# Side-chain recognition at the surface of a MaoC-like dehydratase domain

The target is the N-terminal region of a bacterial MaoC-like dehydratase domain-containing protein.

Target sequence: MVNTSRFIHELEPGDECAPLNYSVSAELNQQFLFAQEDFDKCYIEEINGRPPLVHPTILLQMAADTRSPSYKLAPGTGSILAKADEEFLQPVTIGTPLTVNWRVTGTYEKRGRHYHVMVAETTNDQGALVFRRTLHLTFNRRQRS

Starting minibinder sequence: MWDDIRVRLELDDGRVAIYASRGGEEYPVFVIDFDDDLDDDDLFELNEYFRFIYRLATGRVLVKFRERDRERER

The two are predicted to dock like this:
């Protein structure tokens, strides 16, 4: 049920977006350290042969719905992130291969808006879940009175 | 170090709120209240700023809990 042709708003519960495979370079990590003004040595130094840790906000950025290779927004529509929840489950080191999987888990109506609930799960190369994000998104057209 | 940390965003019409929790206890980190509810045009225009603030707030929460962990190890 992996989608490669439909607009994001056309997905139904049980449908998946195309997965993303990535790893974090030291250079990308450094960019986020500067953006966050967080230069803790755990993100910079190798300790006992272990590569430095990935700044966890990278996991959040790379789990955005827009990062899926199949993301496609219908013309004339916008995207609103109205609710999100993220869980940081275990640390990740620079260079570790990661996979992000997105799935639509539900839809609902609230105050005239149609929402898609999506779960993004990031796993490491041993299959362990390192990060989970739940997104509540609406893709309505801009309205004018 | 980061295990059991949750950060959540809730955009209600008229309010943007970010909460953090560890082990189930939740506290507000960032709240903006607007005078009036935001309409869809306002929400579309501002949503990228709310996503940016959310990422920064998440980073600050992570620093806070790391500092608490290190204090408890003393």
């Amino acid at each position: 049920m992996v989608n490669t042709s439909r607009f994001i708003h056309e997905l139904e519960p049980g449908d998946e977006c195309a997965p993303l495979n990535y790893s974090v370079s030291a250079e990308l990590n450094q960019q986020f350290l500067f953006a966050q003004e967080d230069f803790d040595k755990c993100y910079i130094e190798e300790i006992n042969g272990r590569p430095p840790l990935v700044h966890p906000t990278i996991l959040l950025q790379m789990a955005a719905d827009t990062r899926s290779p199949s993301y496609k927004l219908a013309p004339g529509t916008g995207s609103i992130l109205a609710k999100a929840d993220e869980e940081f489950l275990q640390p990740v080191t620079i260079g570790t291969p990661l996979t992000v999987n997105w799935r639509v888990t539900g839809t609902y109506e609230k105050r005239g808006r149609h929402y898609h609930v999506m779960v993004a799960e990031t796993t490491n190369d041993q299959g362990a879940l390192v990060f989970r994000r739940t997104l509540h998104l609406t893709f309505n057209r801009r309205q004018r009175s | 170090m980061w295990d059991d940390i949750r950060v959540r965003l809730e955009l209600d019409d008229g309010r943007v709120a970010i909460y953090a929790s560890r082990g189930g206890e939740e506290y507000p980190v960032f709240v903006i209240d607007f005078d009036d509810d935001l309409d869809d045009d306002d929400l579309f225009e501002l949503n990228e700023y709310f996503r940016f603030i959310y990422r920064l707030a998440t980073g600050r929460v992570l620093v806070k809990f790391r500092e608490r962990d290190r204090e408890r190890e003393r």

Nothing here is measured: the structures are computed, and the effect of each replacement is inferred from those predictions.

## The binder helix and the target's acidic loop

The first candidate, Val63→Arg in the binder's helix, is predicted to strengthen binding. Valine only rests against the target's Asp38. Arginine keeps that contact and hydrogen-bonds to the backbone of the target's Gln36 and Glu37, although binder Arg60 gives up its own bond to Gln36. A long, positive hydrogen-bond donor appears to suit this acidic loop, and the candidate becomes the working design.

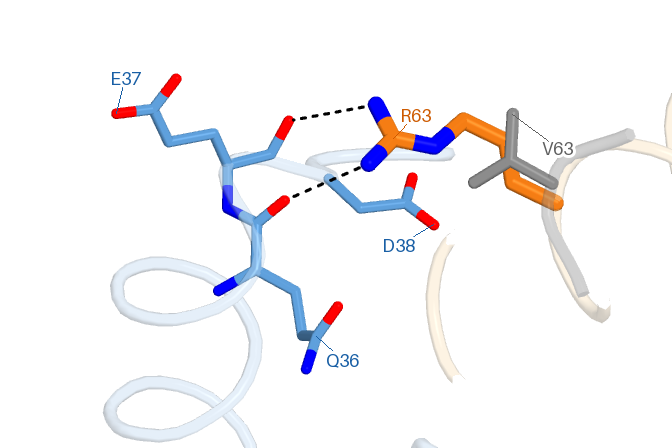
Val63→Arg beside the target's Gln36, Glu37 and Asp38, with the old side chain in gray, the new one in orange and target residues in blue. These views use one predicted model apiece and draw its polar contacts as dashes; the text counts only contacts that most of the models share.

Arg8→Lys, Arg63→Glu and Arg66→Gln together are predicted to weaken binding greatly. Lys8 still lies against the target's Asp85, but Glu63 loses the backbone bonds and brings negative charge close to the target's Asp38. Gln66 exchanges salt bridges with the target's Asp38 and Asp40 for a hydrogen bond to Asp40. The poorer charge match is the likely cost.

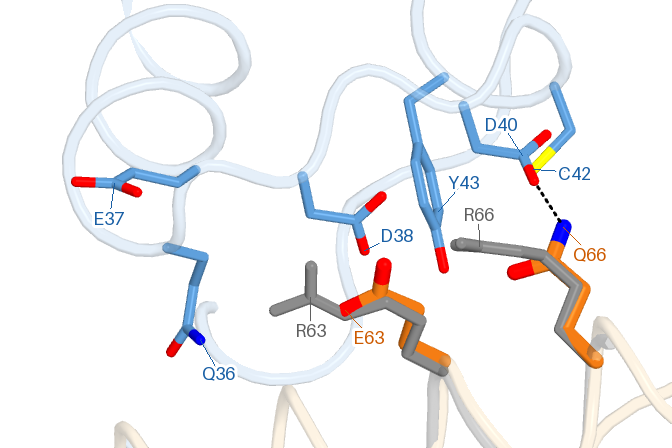
Arg66→Gln and Arg63→Glu near the target's Gln36, Glu37, Asp38, Asp40 and Tyr43.

With Asp13→Met, Tyr54→Lys and Arg66→His, predicted binding again falls steeply. Met13 trades a salt bridge with the target's Arg111 for simple packing, while Lys54 forms one with the target's Glu86. His66 hydrogen-bonds to the target's Asp40 but lacks arginine's salt bridges and its bond to the target's Tyr43. That loss may matter, though it is not isolated.

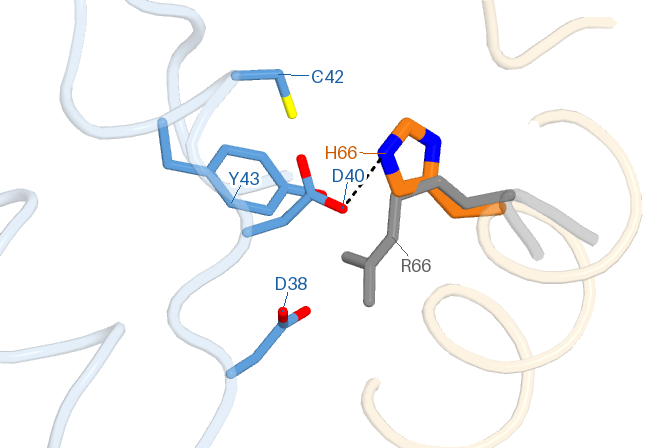
Arg66→His with the target's Asp38, Asp40, Cys42 and Tyr43.

## The paired strands and the helix alongside

Ile5→Val leaves predicted binding essentially unchanged. Valine loses isoleucine's packing against the target's Phe88 but preserves the backbone hydrogen bond to it. Pairing between strands relies on main-chain atoms, which may explain the tolerance. The working design keeps isoleucine.

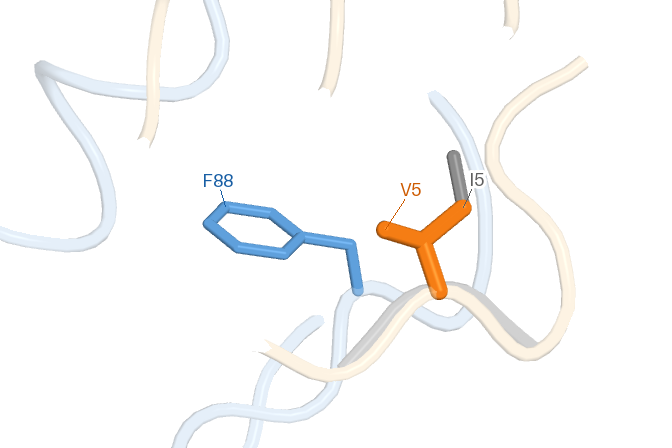
Ile5→Val next to the target's Phe88.

The combination Val7→His, Asn47→Thr and Arg55→Tyr is predicted to weaken binding substantially. His7 stays paired with the target's Glu86 and adds contact with its Phe88, and Thr47 retains asparagine's contacts. Tyr55 loses a hydrogen bond to the target's Gln61 while gaining packing on its Phe32 and Gln36. The new rings may be awkward to accommodate, but the contacts offer no clear explanation.

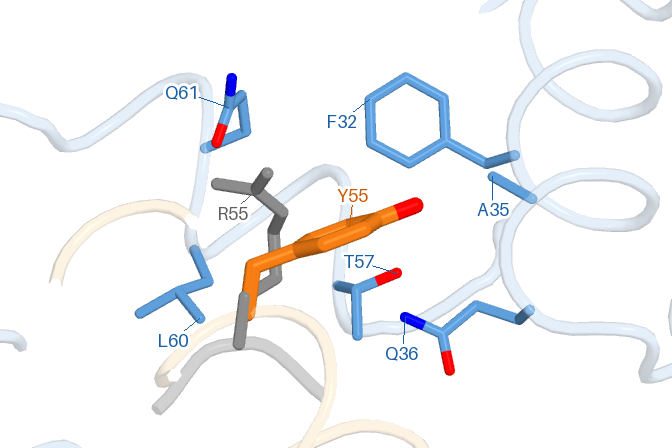
Arg55→Tyr among the target's Phe32, Gln36, Thr57 and Gln61.

Leu9→Tyr, Asn47→Ser and Tyr54→Leu are jointly predicted to strengthen binding. Leucine at position 9 packs only on the target's Leu81, whereas tyrosine lies along the target strand from Leu81 to Ala84 and hydrogen-bonds to the Leu81 backbone. Ser47 preserves asparagine's bond to that backbone. Leu54 still touches the target's Glu86, but without tyrosine's hydrogen bond or its packing on the target's Ala84.

The smaller residues at 47 and 54 may make room for the new ring, though their separate contributions are unknown. All three replacements enter the working design.

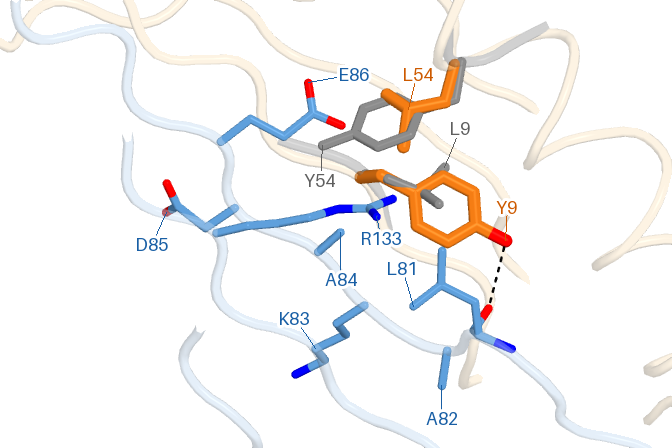
Leu9→Tyr and Tyr54→Leu along the target's Leu81 to Glu86.

Trp2→Leu, Ile5→Lys and Asp40→Asn make no appreciable difference to predicted binding. Leu2 loses tryptophan's packing on the target's Tyr43, Leu53 and Pro56, and Lys5 maintains the strand pairing. Asn40 turns a salt bridge with the target's Arg113 into a hydrogen bond. Neither the ring nor the charge seems essential here.

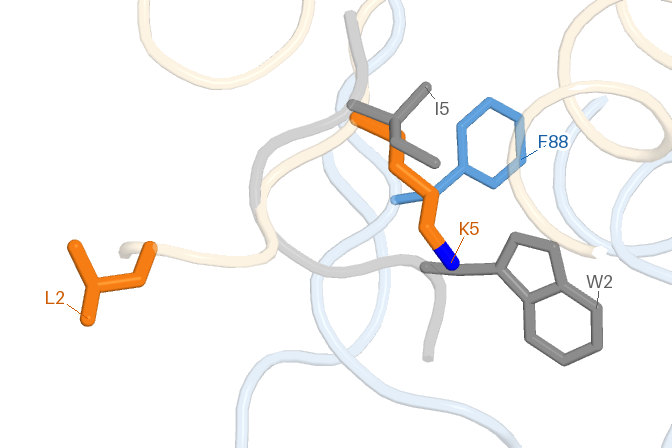
Trp2→Leu and Ile5→Lys with the target's Phe88, the old binder being laid onto the new pose.

A large loss of binding is predicted for Val7→Arg with Asp40→Thr. Arg7 gains a salt bridge to the target's Glu86 but also approaches the target's positive Arg133, and binder Leu54 loses contact with Glu86. Thr40, like the tolerated asparagine, hydrogen-bonds to the target's Arg113. Suspicion therefore leans toward Arg7, whose bulk and charge may outweigh its salt bridge.

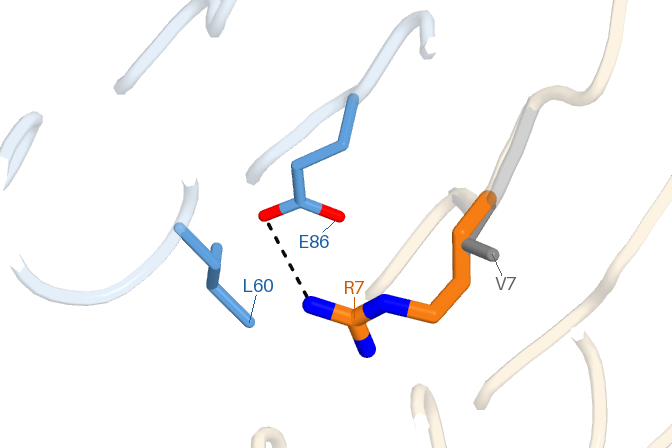
Val7→Arg near the target's Leu60 and Glu86.

## Polar contacts around the interface

Predicted binding holds steady with Asp37→Gln and Arg63→Lys. Binder position 37 has no lasting target contact in either form. Lys63 only grazes the target's Glu37 and Asp38, where arginine makes a salt bridge to Asp38 and a bond to the Gln36 backbone. Positive charge near the loop may count for more than exact geometry. The working design retains arginine.

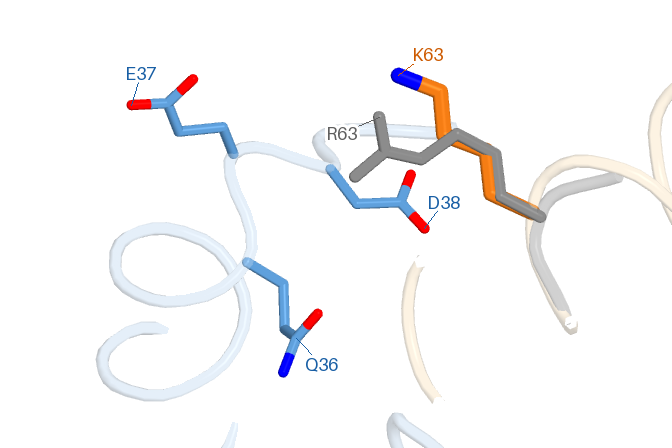
Arg63→Lys beside the target's Gln36, Glu37 and Asp38.

Glu10→Val is also neutral for predicted binding. Glutamate scarcely meets the target's Ala82 and Lys83, while valine packs against Lys83. The added contact seems too peripheral to help and is not kept.

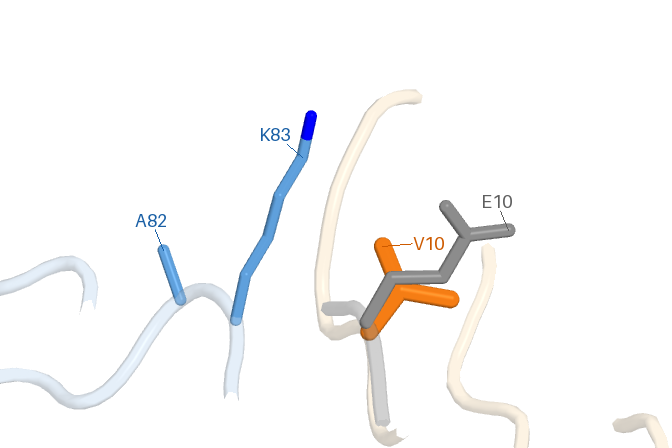
Glu10→Val next to the target's Ala82 and Lys83.

Arg8→Tyr, Asp41→Glu and Arg55→Val are predicted neither to strengthen nor to weaken binding. Tyr8 gains packing on the target's Asp85, and Glu41 shifts a salt bridge from the target's Arg144 to its Arg142. Val55 keeps the backbone bond to the target's Gln36 and packing on Thr57, but loses the target's Leu60 and Gln61. The Gln61 bond thus looks dispensable, and is unlikely by itself to explain the earlier result with Tyr55.

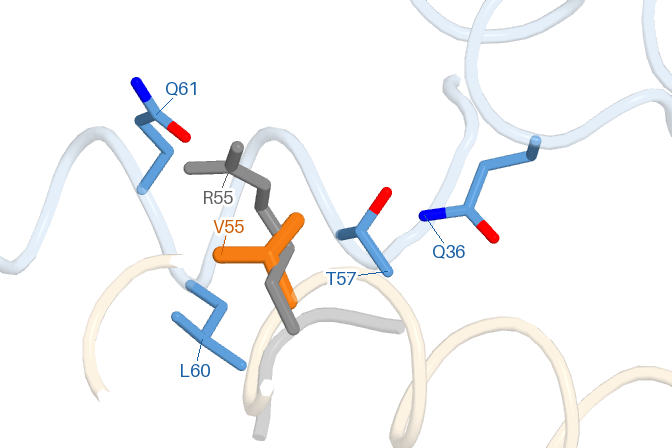
Arg55→Val with the target's Gln36, Thr57, Leu60 and Gln61.

## The target strand and its basic flank

Tyr9→Lys with Asp37→Trp is predicted to weaken binding sharply. Trp37 adds contact with the target's Arg111. Lys9 remains paired with the target's Ala84 but abandons tyrosine's contacts with Leu81 through Lys83. Like Arg7, it forms a salt bridge with the target's Glu86 at the price of nearing its Arg133. Lost packing and repulsion plausibly contribute, although the tryptophan may share responsibility.

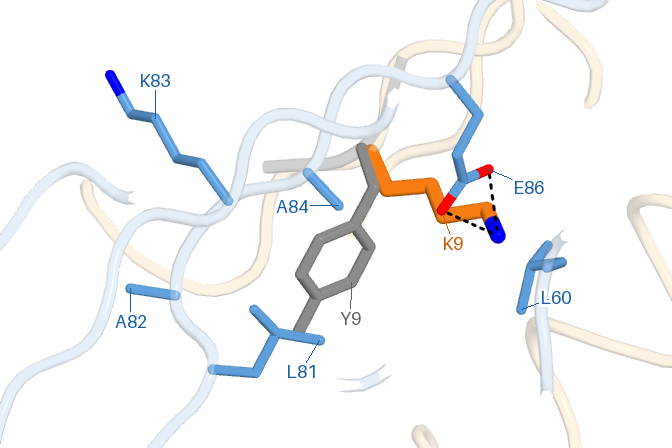
Tyr9→Lys along the target's Leu81 to Ala84 and Glu86.

After Ile5→Gly, Asp40→Gly and Leu56→Val, predicted binding is much as before. Even glycine at position 5 keeps the backbone bond to the target's Phe88. Gly40 forfeits the salt bridge to the target's Arg113 but bonds through its backbone to the target's Asn140. Val56, like leucine, only brushes the target's Gln36. None of the original side chains appears critical.

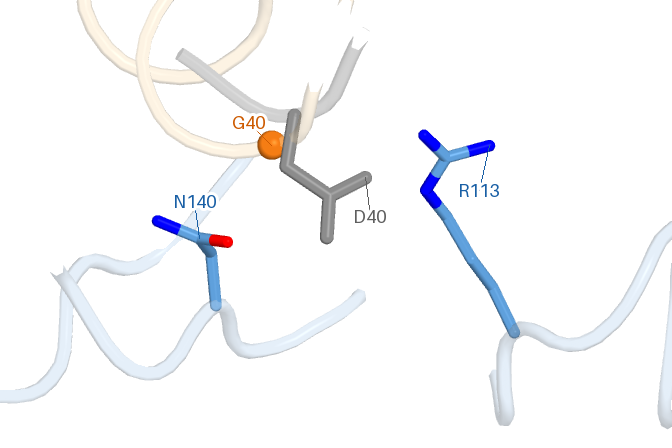
Asp40→Gly near the target's Arg113 and Asn140.

## The binder's N-terminal loop and the length of its helix

Stronger binding is predicted for Trp2→Phe with Ser47→Val. Phenylalanine covers the same target residues as tryptophan: Tyr43, Leu53 and Pro56. Val47 gives up serine's hydrogen bond to the target's Leu81 backbone and packs on both Ile80 and Leu81, rather than Ile80 alone. A nonpolar side chain plausibly suits these greasy neighbours, but either replacement could supply the gain. Both join the working design.

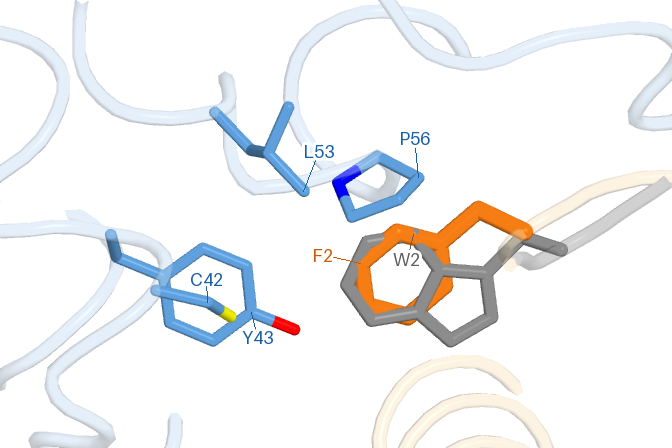
Trp2→Phe against the target's Tyr43, Leu53 and Pro56.

Phe2→Leu with Asp3→Arg has little effect on predicted binding. This time leucine reaches the target's Tyr43 and Pro56, losing only Leu53. Arg3 packs on the target's Gln90, which aspartate hardly touches. Again a ring seems optional at position 2, and the working design is unchanged.

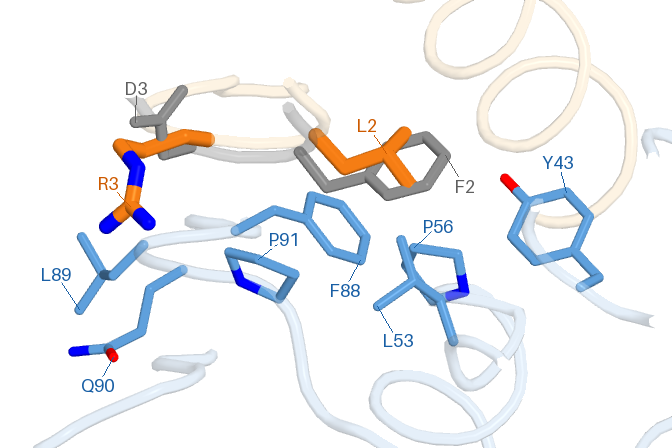
Phe2→Leu and Asp3→Arg near the target's Tyr43, Leu53, Pro56 and Gln90.

Asp39→Ser, Asp40→Glu and Arg66→Gln are predicted to weaken binding. Ser39 loses a salt bridge to the target's Arg144, and Glu40, despite keeping its charge, loses one to the target's Arg113. Gln66 barely reaches the acidic loop that arginine grips. Since binder Asp40 has proved replaceable, positions 39 and 66 are the likelier causes.

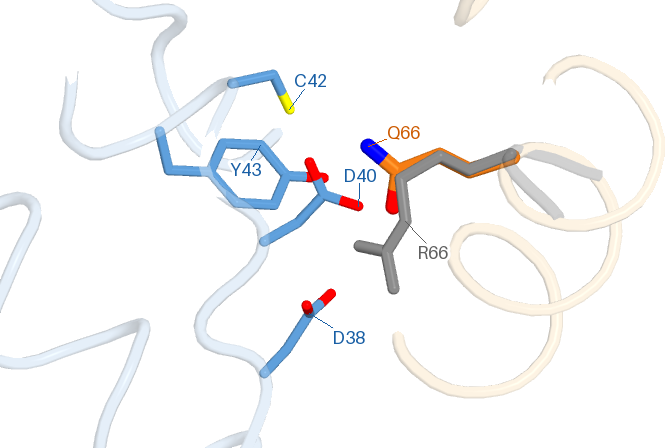
Arg66→Gln facing the target's Asp38, Asp40, Cys42 and Tyr43.

Phe2→Met with Phe44→Tyr also lowers predicted binding. Met2 leaves the patch around the target's Pro56 and merely skims its Phe88 and Pro91. Tyr44 preserves phenylalanine's packing on the target's Gly78, Ser79, Ile80, Asn140 and Arg142, and adds a hydrogen bond to the Asn140 backbone. Burying a hydroxyl can cost more than such a bond returns, but the contacts do not establish the cause.

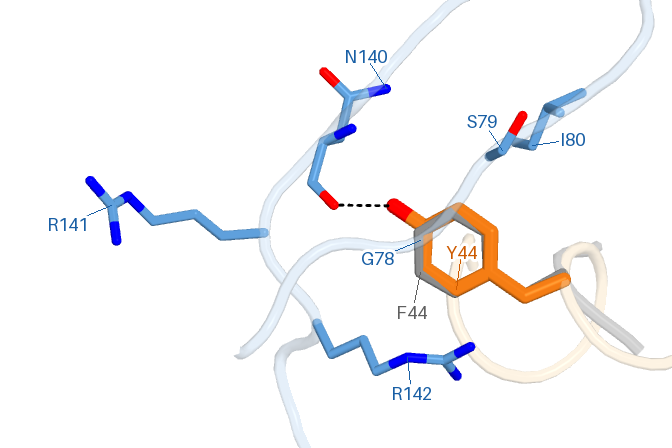
Phe44→Tyr with the target's Gly78 to Ile80 and Asn140 to Arg142.

Leu54→Met, Leu56→Ile and Arg66→Lys are predicted to weaken binding considerably. Met54 still packs on the target's Glu86, and Ile56 remains marginal. Lys66 reproduces arginine's salt bridges to the target's Asp38 and Asp40 and its bond to Tyr43. Binder Val7 loses packing on Glu86, but such similar contacts leave the size of the drop unexplained.

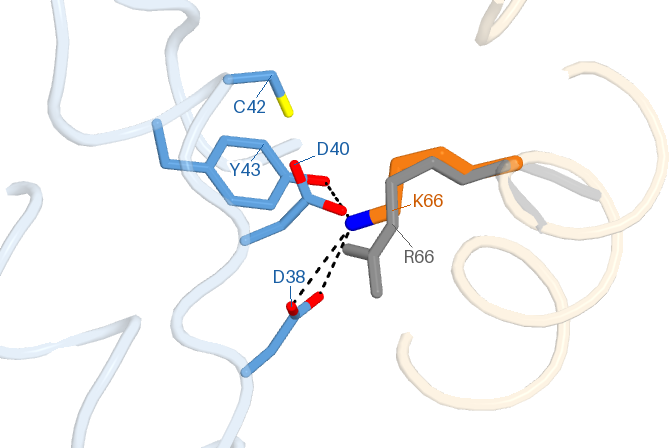
Arg66→Lys with the target's Asp38, Asp40, Cys42 and Tyr43.

For Phe2→Val, Asp3→Phe and Asp40→Val, the prediction is much weaker binding. Val2 makes no steady target contact, while Phe3 settles on the target's Pro91. Val40 loses aspartate's bonds to the target's Arg113 and Asn140, and binder Asp39 loses its bridge to the target's Arg144. Comparable losses at positions 2 and 40 were tolerated earlier, so the new side chains themselves may fit poorly.

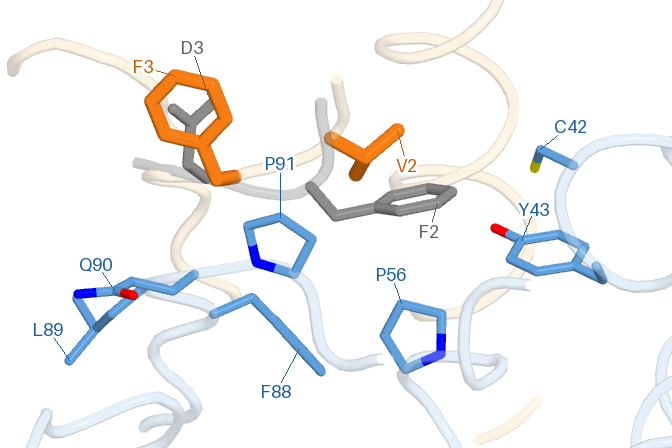
Phe2→Val and Asp3→Phe near the target's Tyr43, Pro56, Phe88 and Pro91.

## The assembled interface

The best design overall carries Trp2→Phe, Leu9→Tyr, Asn47→Val (by way of serine), Tyr54→Leu and Val63→Arg. It is predicted to bind far more strongly than the starting design, with a confidently modelled interface.

Final sequence: MFDDIRVRYELDDGRVAIYASRGGEEYPVFVIDFDDDLDDDDLFELVEYFRFILRLATGRVLRKFRERDRERER

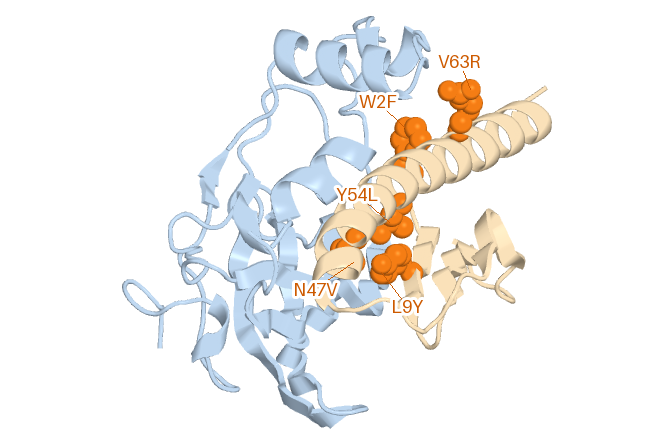
The final complex, with the target in pale blue, the binder in pale orange and side chains that differ from the start as orange spheres.

The predictions favor a binder strand paired with the target's Ala82 to Phe88. Binder position 5 accepts varied side chains, while the preferred pattern nearby is a small valine at 7, tyrosine at 9 and leucine at 54. Positive replacements at 7 and 9 approach the target's Arg133 and appear only in candidates with much weaker predicted binding.

Nonpolar packing is favored from binder Phe44 and Val47 around the target's Ile80 and Leu81, and from Phe2 near the target's Pro56, where leucine also serves. Tyrosine at 44, methionine or valine at 2, and threonine or valine at 40 warrant caution, although none is tested alone.

The target's acidic loop favors positive side chains from the binder helix: arginine at 63, with lysine tolerated and glutamate best avoided, and arginine at 66. Every candidate that replaces Arg66, even with lysine, is predicted to bind more weakly, though always alongside other changes. At the helix's opposite end, acidic binder residues complement the target's Arg113 and Arg144, but the salt bridge from binder Asp40 appears optional.